The target is the cysteine-rich CPCC domain-containing protein from Pseudomonadota.

Target sequence: MTTKKESHLPCPCCESPTIGVRGDYEICPVCGWEDDPVQSDDPTFAGGANQSSLNEARKHWQTTKTKVH

Starting antibody Fv, numbered sequentially along each chain: VH: QVQLQESGPGLVKPSETLSLTCTVSGFSISSYKWHWVRQAPGKGLEWLGVIGSDGSADYNTPFTSRLTISVDTSKNQFSLKLSSVTAADTAVYYCARRRHKYGLHWGQGTLVTVSS VL: EIVLTQSPDFQSVTPKEKVTITCRASQSVRSILHWYQQKPDQSPKLLIKHATTLMSGIPSRFSGSGSGTDFTLTINSLEAEDAATYYCQQFFSRPLTFGQGTKLEIK

Structure prediction before any mutation:
Amino acid sequence: MTTKKESHLPCPCCESPTIGVRGDYEICPVCGWEDDPVQSDDPTFAGGANQSSLNEARKHWQTTKTKVH
Amino acid sequence: QVQLQESGPGLVKPSETLSLTCTVSGFSISSYKWHWVRQAPGKGLEWLGVIGSDGSADYNTPFTSRLTISVDTSKNQFSLKLSSVTAADTAVYYCARRRHKYGLHWGQGTLVTVSS
Amino acid sequence: EIVLTQSPDFQSVTPKEKVTITCRASQSVRSILHWYQQKPDQSPKLLIKHATTLMSGIPSRFSGSGSGTDFTLTINSLEAEDAATYYCQQFFSRPLTFGQGTKLEIK
């Protein structure tokens, strides 16, 4: 049995398979996270492409399931 | 590869509304946030605002009362309207998106002159 | 809003010399400061992202340093093609802001 590799990468925030190219500032359509590679490399950093840090956005998504910013 | 093309009138009269459109090709406009930046002749760069995939916009403070950024997903375009223009609004206007390889990926820019 | 102040506004420089341009932020932007080069009638071109990271394809004579409020762009052994206006830009906090620019001319 062959397993099919996902054609999309997981969103750093919500883990949905929604990102076509890693770190190219694509918006996840599920949670709204903009895939900023600096915020991925430093999850505590707020103020990049997203005003929230990745840690803050992950917590917001986990508790509310509403779009992050 | 994403390509950005600004279009609109090159001349606008004082007190009227400056209106520009950025046509995006290569990707869906819904996948990224889109920026407007301008540069007055001989002056520096000034960020105007950004619009997200859900149509929400964030504007630079001096422009909050005069600036509207909007998106038309059916045409794969986003637009800028700046009301009540004066000569101080004469500038090259750029549309842009963020890219990891090039920072902001810029359009060619279009000069808009505000003159009677 | 975070004001970026560059120094100098203008400099005329002999080829092969070292050039240093500074950018001072009115409050900390941590390391979220970028440097652009703009030649006449062109869009700005990103040279250095996040204070220190040289972009692919940019000559190694360019380097950046600093964090917090004080940042430096250095061009070692200036080339004639480096005549341009240089801008710092912060993406730490909206509104995004740019320095006023530093124009370099080659003697």

All structures and outcomes here come from computational predictions assessed at the interface, not from measurements.

The first candidate carries heavy-chain p.Lys33Tyr + p.Asp58Ser. Lys33 lies against target Ile27 and forms a salt bridge with target Glu34, while Asp58 only grazes target Gln51. The calculation strongly disfavors the pair and finds no reliable binding pose. Losing the salt bridge is a plausible cause, though the two mutations are not separated. The starting design remains the parent, the best design so far, on which the next candidate is built.

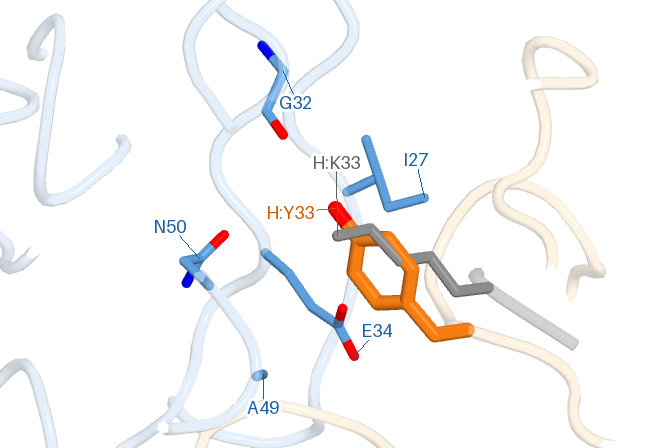
Heavy-chain p.Lys33Tyr is overlaid on the parent's pose near target Ile27 and Glu34, with the old side chain gray, the new one orange and target residues blue. The close-ups each come from a single predicted structure, whose polar contacts are dashed; only those that persist from model to model count as bonds in the text.

Heavy-chain p.His100Tyr + light-chain p.His50Met replaces two histidines. His100 hydrogen-bonds to target Asp24 through both backbone and side chain, and His50 touches target Val38. The modelled interface is about as good as before, and the parent stays. Tyr100 keeps the backbone bond and reaches target Pro37, while Met50 makes no lasting contact. The new packing may offset the losses.

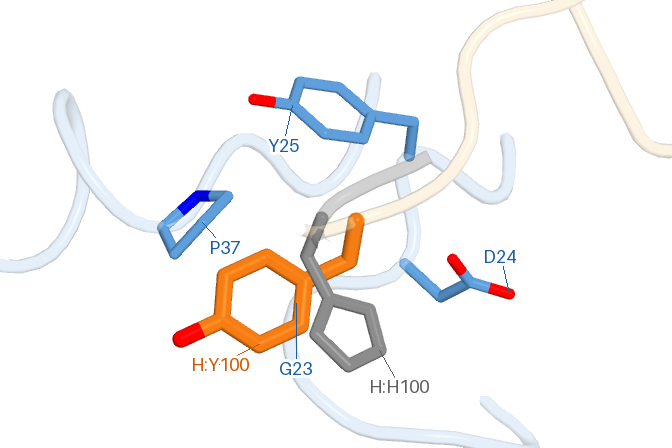
Heavy-chain p.His100Tyr is shown with target Asp24 and Pro37.

In heavy-chain p.Lys33Leu + light-chain p.Phe92Val, aliphatic residues replace the lysine paired with target Glu34 and a ring resting on target Phe45. The predicted effect is negative. The antibody adopts a different pose, and neither new residue holds a steady contact. Leucine cannot pair with a carboxylate and valine has a short reach, so either could be responsible.

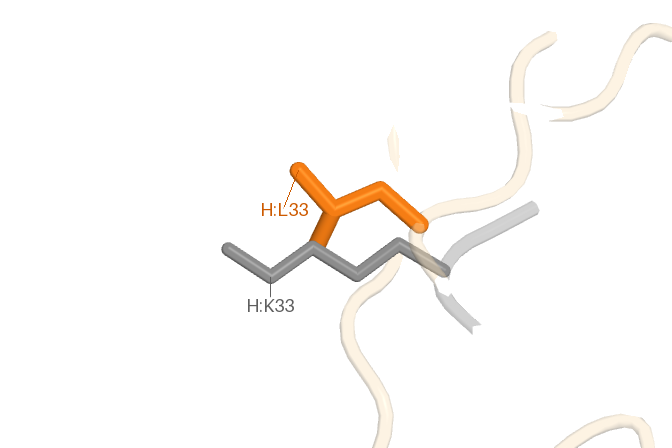
Heavy-chain p.Lys33Leu is shown with the parent overlaid on the candidate's pose and no target residue near enough to draw.

Light-chain p.Arg30Glu reverses the charge of a residue that forms a salt bridge with target Asp42 and leans on target Phe45. This mutation is predicted to weaken binding. Both contacts disappear, and Glu30 puts a negative charge near Asp42, which probably adds repulsion to the loss.

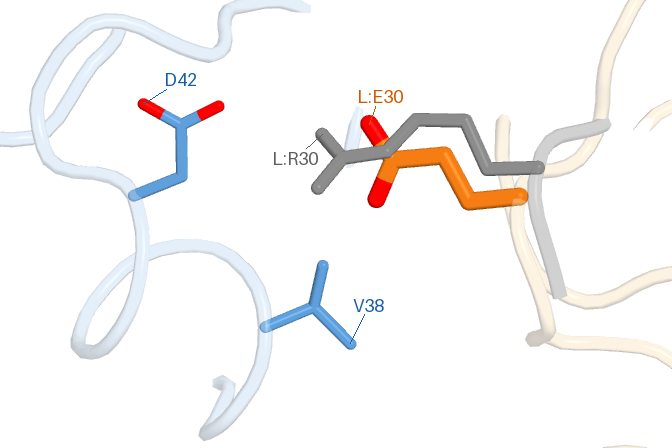
Light-chain p.Arg30Glu appears near target Val38 and Asp42, with the parent overlaid on the candidate's pose.

Light-chain p.Phe92His changes the CDR-L3 ring that contacts target Phe45. The modelled interface improves. His92 preserves that packing and adds a backbone-to-backbone hydrogen bond with target Gly48. Since the bond uses main-chain atoms, the side chain probably helps indirectly, through how the loop settles. This candidate becomes the parent.

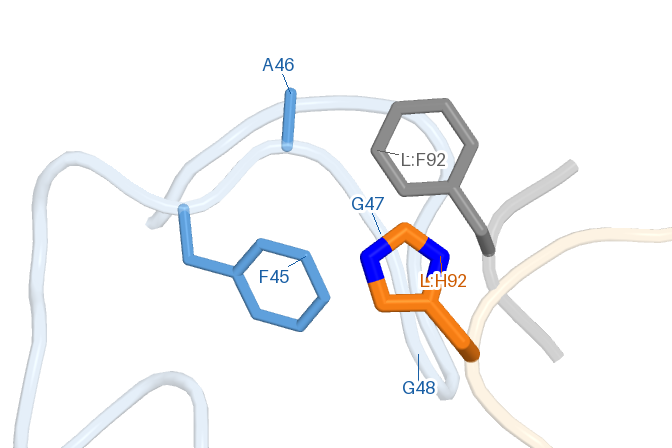
Light-chain p.Phe92His is shown beside target Phe45 and Gly48.

Next comes heavy-chain p.Arg97Ser + light-chain p.His92Tyr. Arg97 holds target Asp24 by a salt bridge and a hydrogen bond to its backbone, while His92 contacts target Phe45 and Gly48. The candidate is expected to be a weaker binder. Tyr92 retains both contacts, but Ser97 has no stable partner, and heavy-chain Arg99 also lets go of Asp24. The losses around Asp24 likely outweigh new packing by heavy-chain Ser56 on target His69 and heavy-chain Tyr102 on target Tyr25.

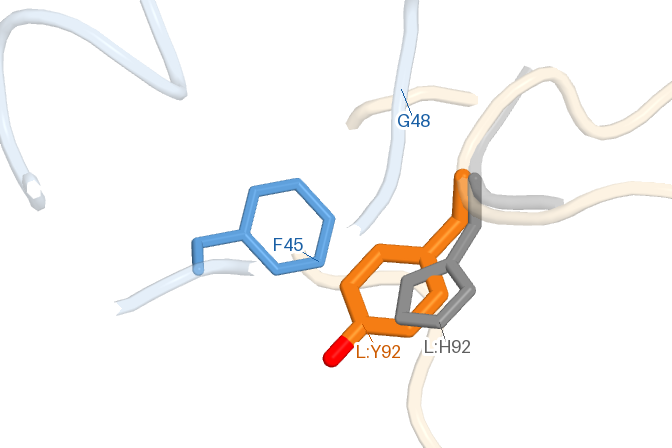
Light-chain p.His92Tyr is drawn with target Phe45 and Gly48.

Light-chain p.Ile32Val trims a carbon from a side chain nestled against target Val38 and Phe45. The predicted effect is neutral, leaving the parent in place. Val32 only brushes those residues, and heavy-chain Arg99 loses its packing against target Asp24. This hydrophobic patch apparently tolerates a looser fit.

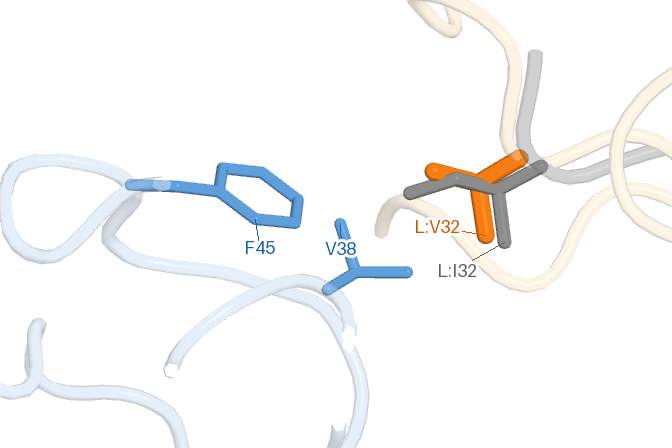
Light-chain p.Ile32Val is shown facing target Val38 and Phe45.

Heavy-chain p.Lys33Asp puts an acid in place of the lysine, which in this parent contacts target Ile27, pairs with target Glu34 and hydrogen-bonds to the backbone of target Ala49. The modelled interface deteriorates sharply. No dependable pose emerges, so new contacts cannot be read. A short, negative side chain would presumably lose the lysine's bonds and repel Glu34.

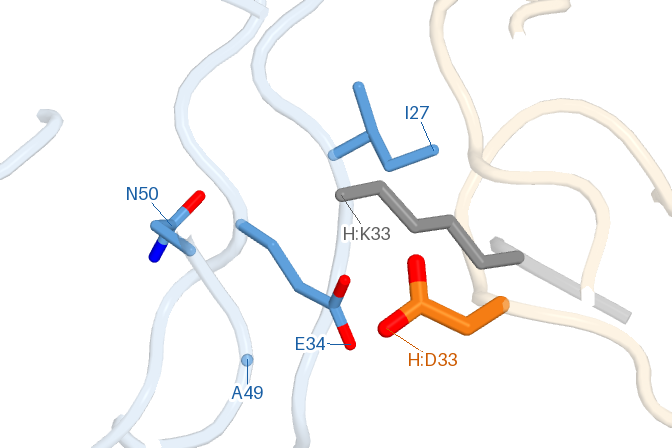
Heavy-chain p.Lys33Asp is overlaid on the parent's pose among target Ile27, Glu34 and Ala49.

Heavy-chain p.Arg98Lys exchanges one basic residue for another where CDR-H3 rests on target Tyr25. The calculation shows no real preference, and the parent is kept. Lys98 lies against the same ring, suggesting that this contact does not need arginine's guanidinium group.

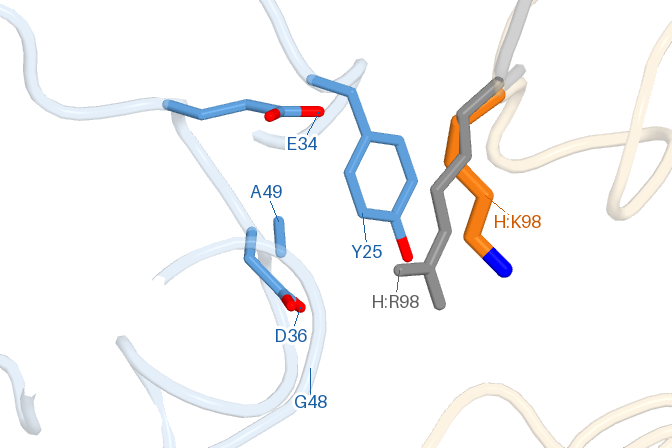
Heavy-chain p.Arg98Lys appears with target Tyr25, Asp36 and Ala49.

Heavy-chain p.Lys33Arg + p.Arg98Lys repeats that exchange beside target Tyr25 and also alters the lysine serving target Ile27, Glu34 and Ala49. Predicted binding is essentially unchanged, so neither mutation is retained. Lys98 still meets Tyr25. Arg33 keeps the packing and salt bridge but bonds to the backbone of target Gly32 instead of Ala49, and heavy-chain Asp54 loses a hydrogen bond to target His69. Either basic residue seems to satisfy Glu34.

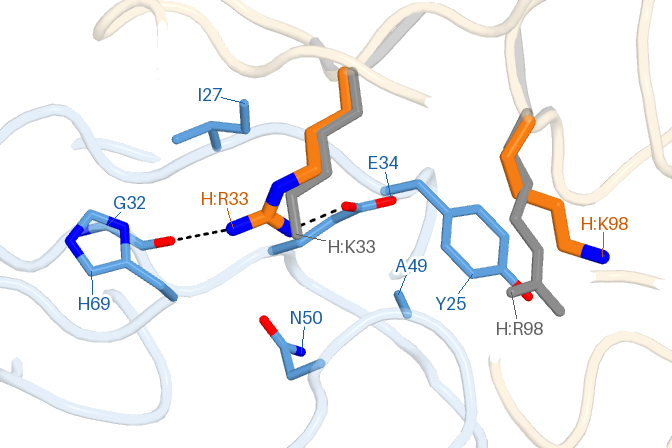
Heavy-chain p.Lys33Arg + p.Arg98Lys is shown with target Tyr25, Ile27, Gly32 and Glu34.

Heavy-chain p.Ser31Met + p.Lys33Asn changes the same lysine along with a CDR-H1 serine whose backbone bonds to that of target Ile27. The modelled interface holds about level, and the parent stands. Met31 keeps the backbone bond and adds packing on target Glu26. Asn33 touches Ile27 and hydrogen-bonds to target Glu34, while heavy-chain Asp58 gains a bond to target Gln51. A neutral donor may therefore substitute for the positive charge, at least alongside these added contacts.

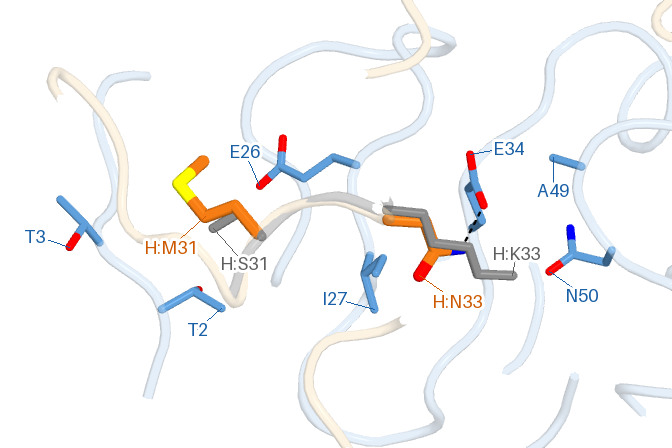
Heavy-chain p.Ser31Met + p.Lys33Asn is drawn near target Glu26, Ile27 and Glu34.

Heavy-chain p.Arg98Met + p.Arg99Asp removes two arginines, the first lying on target Tyr25 and the second salt-bridged to target Asp24. The pair is favored by the calculation and enters the parent. Met98 maintains the Tyr25 contact, and light-chain Phe91 now packs against target Tyr25, Gly48 and Ala49. Asp99, however, sits near the like charge of Asp24. The extra packing may outweigh that repulsion, but neither mutation can be credited alone.

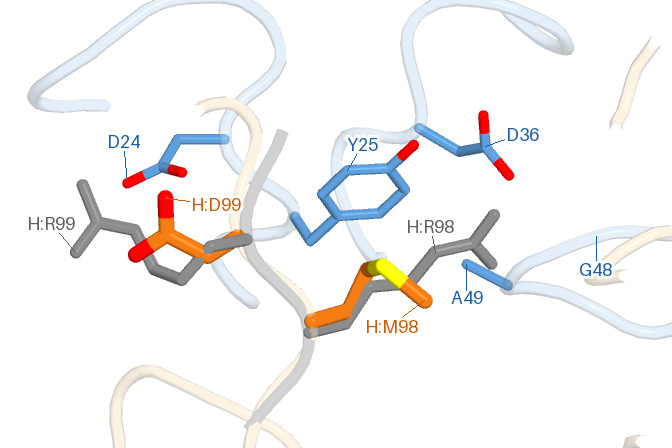
Heavy-chain p.Arg98Met + p.Arg99Asp appears with target Asp24, Tyr25, Gly48 and Ala49.

Heavy-chain p.Gly52Arg + p.Asp99Tyr replaces a CDR-H2 glycine that has no regular target contact and the aspartate near target Asp24. Together they are predicted to weaken binding. Arg52 reaches target Ile27 and bonds to the backbone of target Gly32, while Tyr99 merely skims target Asp24 and Tyr25. Heavy-chain Arg97 and His100 each lose a hydrogen bond to Asp24, suggesting that the bulky tyrosine unsettles CDR-H3.

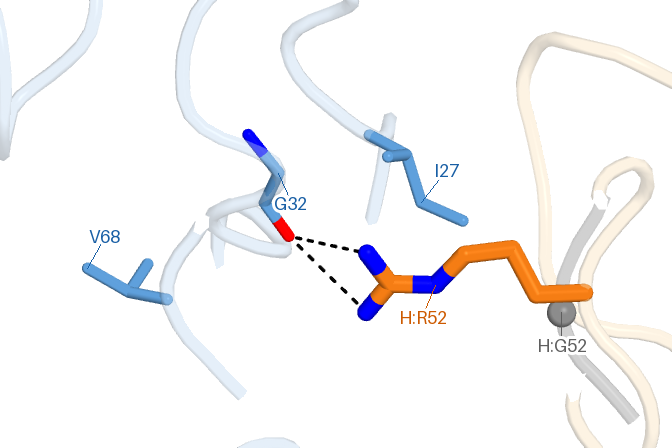
Heavy-chain p.Gly52Arg is shown with target Ile27, Gly32 and Val68.

Heavy-chain p.Gly52Arg + p.Ser56Asn alters two CDR-H2 residues, neither of which steadily engages the target. The predicted effect is positive, and this becomes the parent. Arg52 lies against target Ile27 and hydrogen-bonds to target His69 and the backbones of target Gly32 and Val68. Asn56 touches and bonds to His69. At target Asp24, heavy-chain Tyr32 gains a hydrogen bond as heavy-chain Arg97 loses one. The longer polar side chains probably help by extending the interface along the target's C-terminal end, though their separate shares are unknown.

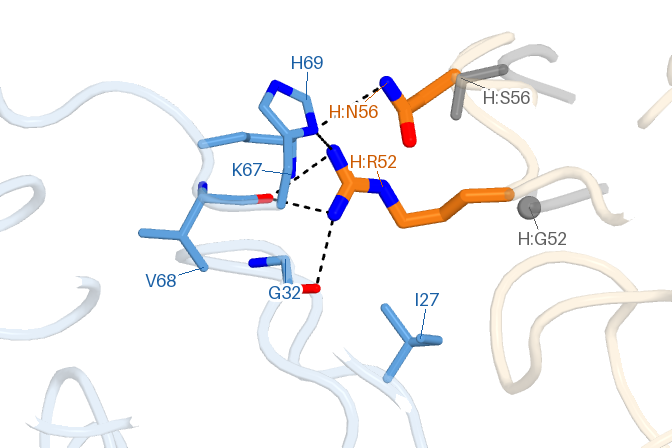
Heavy-chain p.Gly52Arg + p.Ser56Asn is drawn with target Ile27, Gly32, Val68 and His69.

Heavy-chain p.Met98Lys + light-chain p.His92Leu changes the methionine on target Tyr25 and the histidine contacting target Phe45 and Gly48. Expected binding hardly moves, so the parent is unchanged. Both new residues keep the packing, but Leu92 lacks the Gly48 bond. Also lost are heavy-chain Arg97's salt bridge and the contacts of light-chain Ile32 with target Phe45 and light-chain His50 with target Val38. New bonds from light-chain Arg94 to the backbones of target Gly47 and Gly48 may compensate.

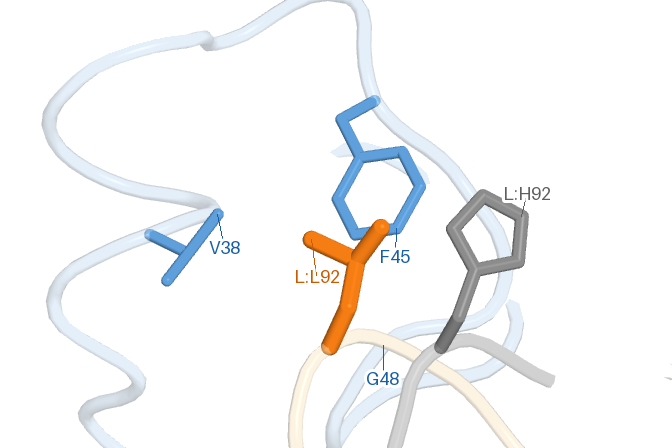
Light-chain p.His92Leu appears with target Val38, Phe45 and Gly48.

Heavy-chain p.Arg52His + p.His100Arg replaces the arginine spanning target Ile27, Gly32, Val68 and His69, and the histidine bonded to target Asp24. The calculation rates this about equal to the parent, which is retained. His52 keeps only the Ile27 packing, and heavy-chain Tyr32 and Asn56 lose their hydrogen bonds. Arg100 preserves the backbone bond to Asp24 and spreads across target Val21, Gly23 and Asp24, perhaps balancing those losses.

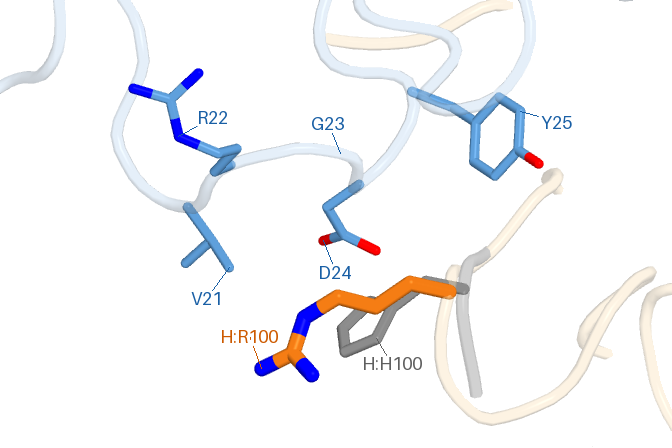
Heavy-chain p.His100Arg is shown near target Val21, Gly23 and Asp24.

The best design overall carries heavy-chain p.Gly52Arg + p.Ser56Asn + p.Arg98Met + p.Arg99Asp and light-chain p.Phe92His. Its interface is confidently modelled, and it is expected to be a much stronger binder than the starting antibody.

Final sequence: VH: QVQLQESGPGLVKPSETLSLTCTVSGFSISSYKWHWVRQAPGKGLEWLGVIRSDGNADYNTPFTSRLTISVDTSKNQFSLKLSSVTAADTAVYYCARMDHKYGLHWGQGTLVTVSS VL: EIVLTQSPDFQSVTPKEKVTITCRASQSVRSILHWYQQKPDQSPKLLIKHATTLMSGIPSRFSGSGSGTDFTLTINSLEAEDAATYYCQQFHSRPLTFGQGTKLEIK

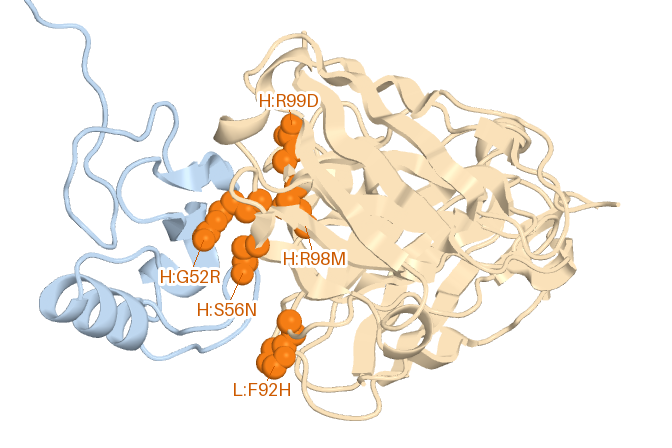
The whole complex shows the target in pale blue and the antibody in pale orange, with side chains that differ from the start as orange spheres.

Against this target, the predictions favor partners for three acidic residues. Target Glu34 is suited by lysine or arginine at heavy-chain 33, with asparagine tolerated alongside heavy-chain Met31. Target Asp42 prefers arginine to glutamate at light-chain 30. Target Asp24 is held by heavy-chain Arg97, Tyr32 and the backbone of residue 100, whose side chain can vary.

Around these anchors, the models favor a long side chain such as methionine at heavy-chain 98 and the ring of light-chain Phe91 against target Tyr25. Histidine at light-chain 92 suits target Phe45 and Gly48, and hydrogen-bonding side chains at heavy-chain 52 and 56 together engage the target's C-terminal end.

The clearest things to avoid are acids at heavy-chain 33 and light-chain 30. Tyrosine or leucine at heavy-chain 33, serine at heavy-chain 97, tyrosine at heavy-chain 99 and valine at light-chain 92 are also suspect, though each is disfavored only as part of a pair. Charge matching alone is an incomplete guide, since the predictions accept heavy-chain Asp99 beside target Asp24 when it comes with heavy-chain Met98 and broader packing nearby.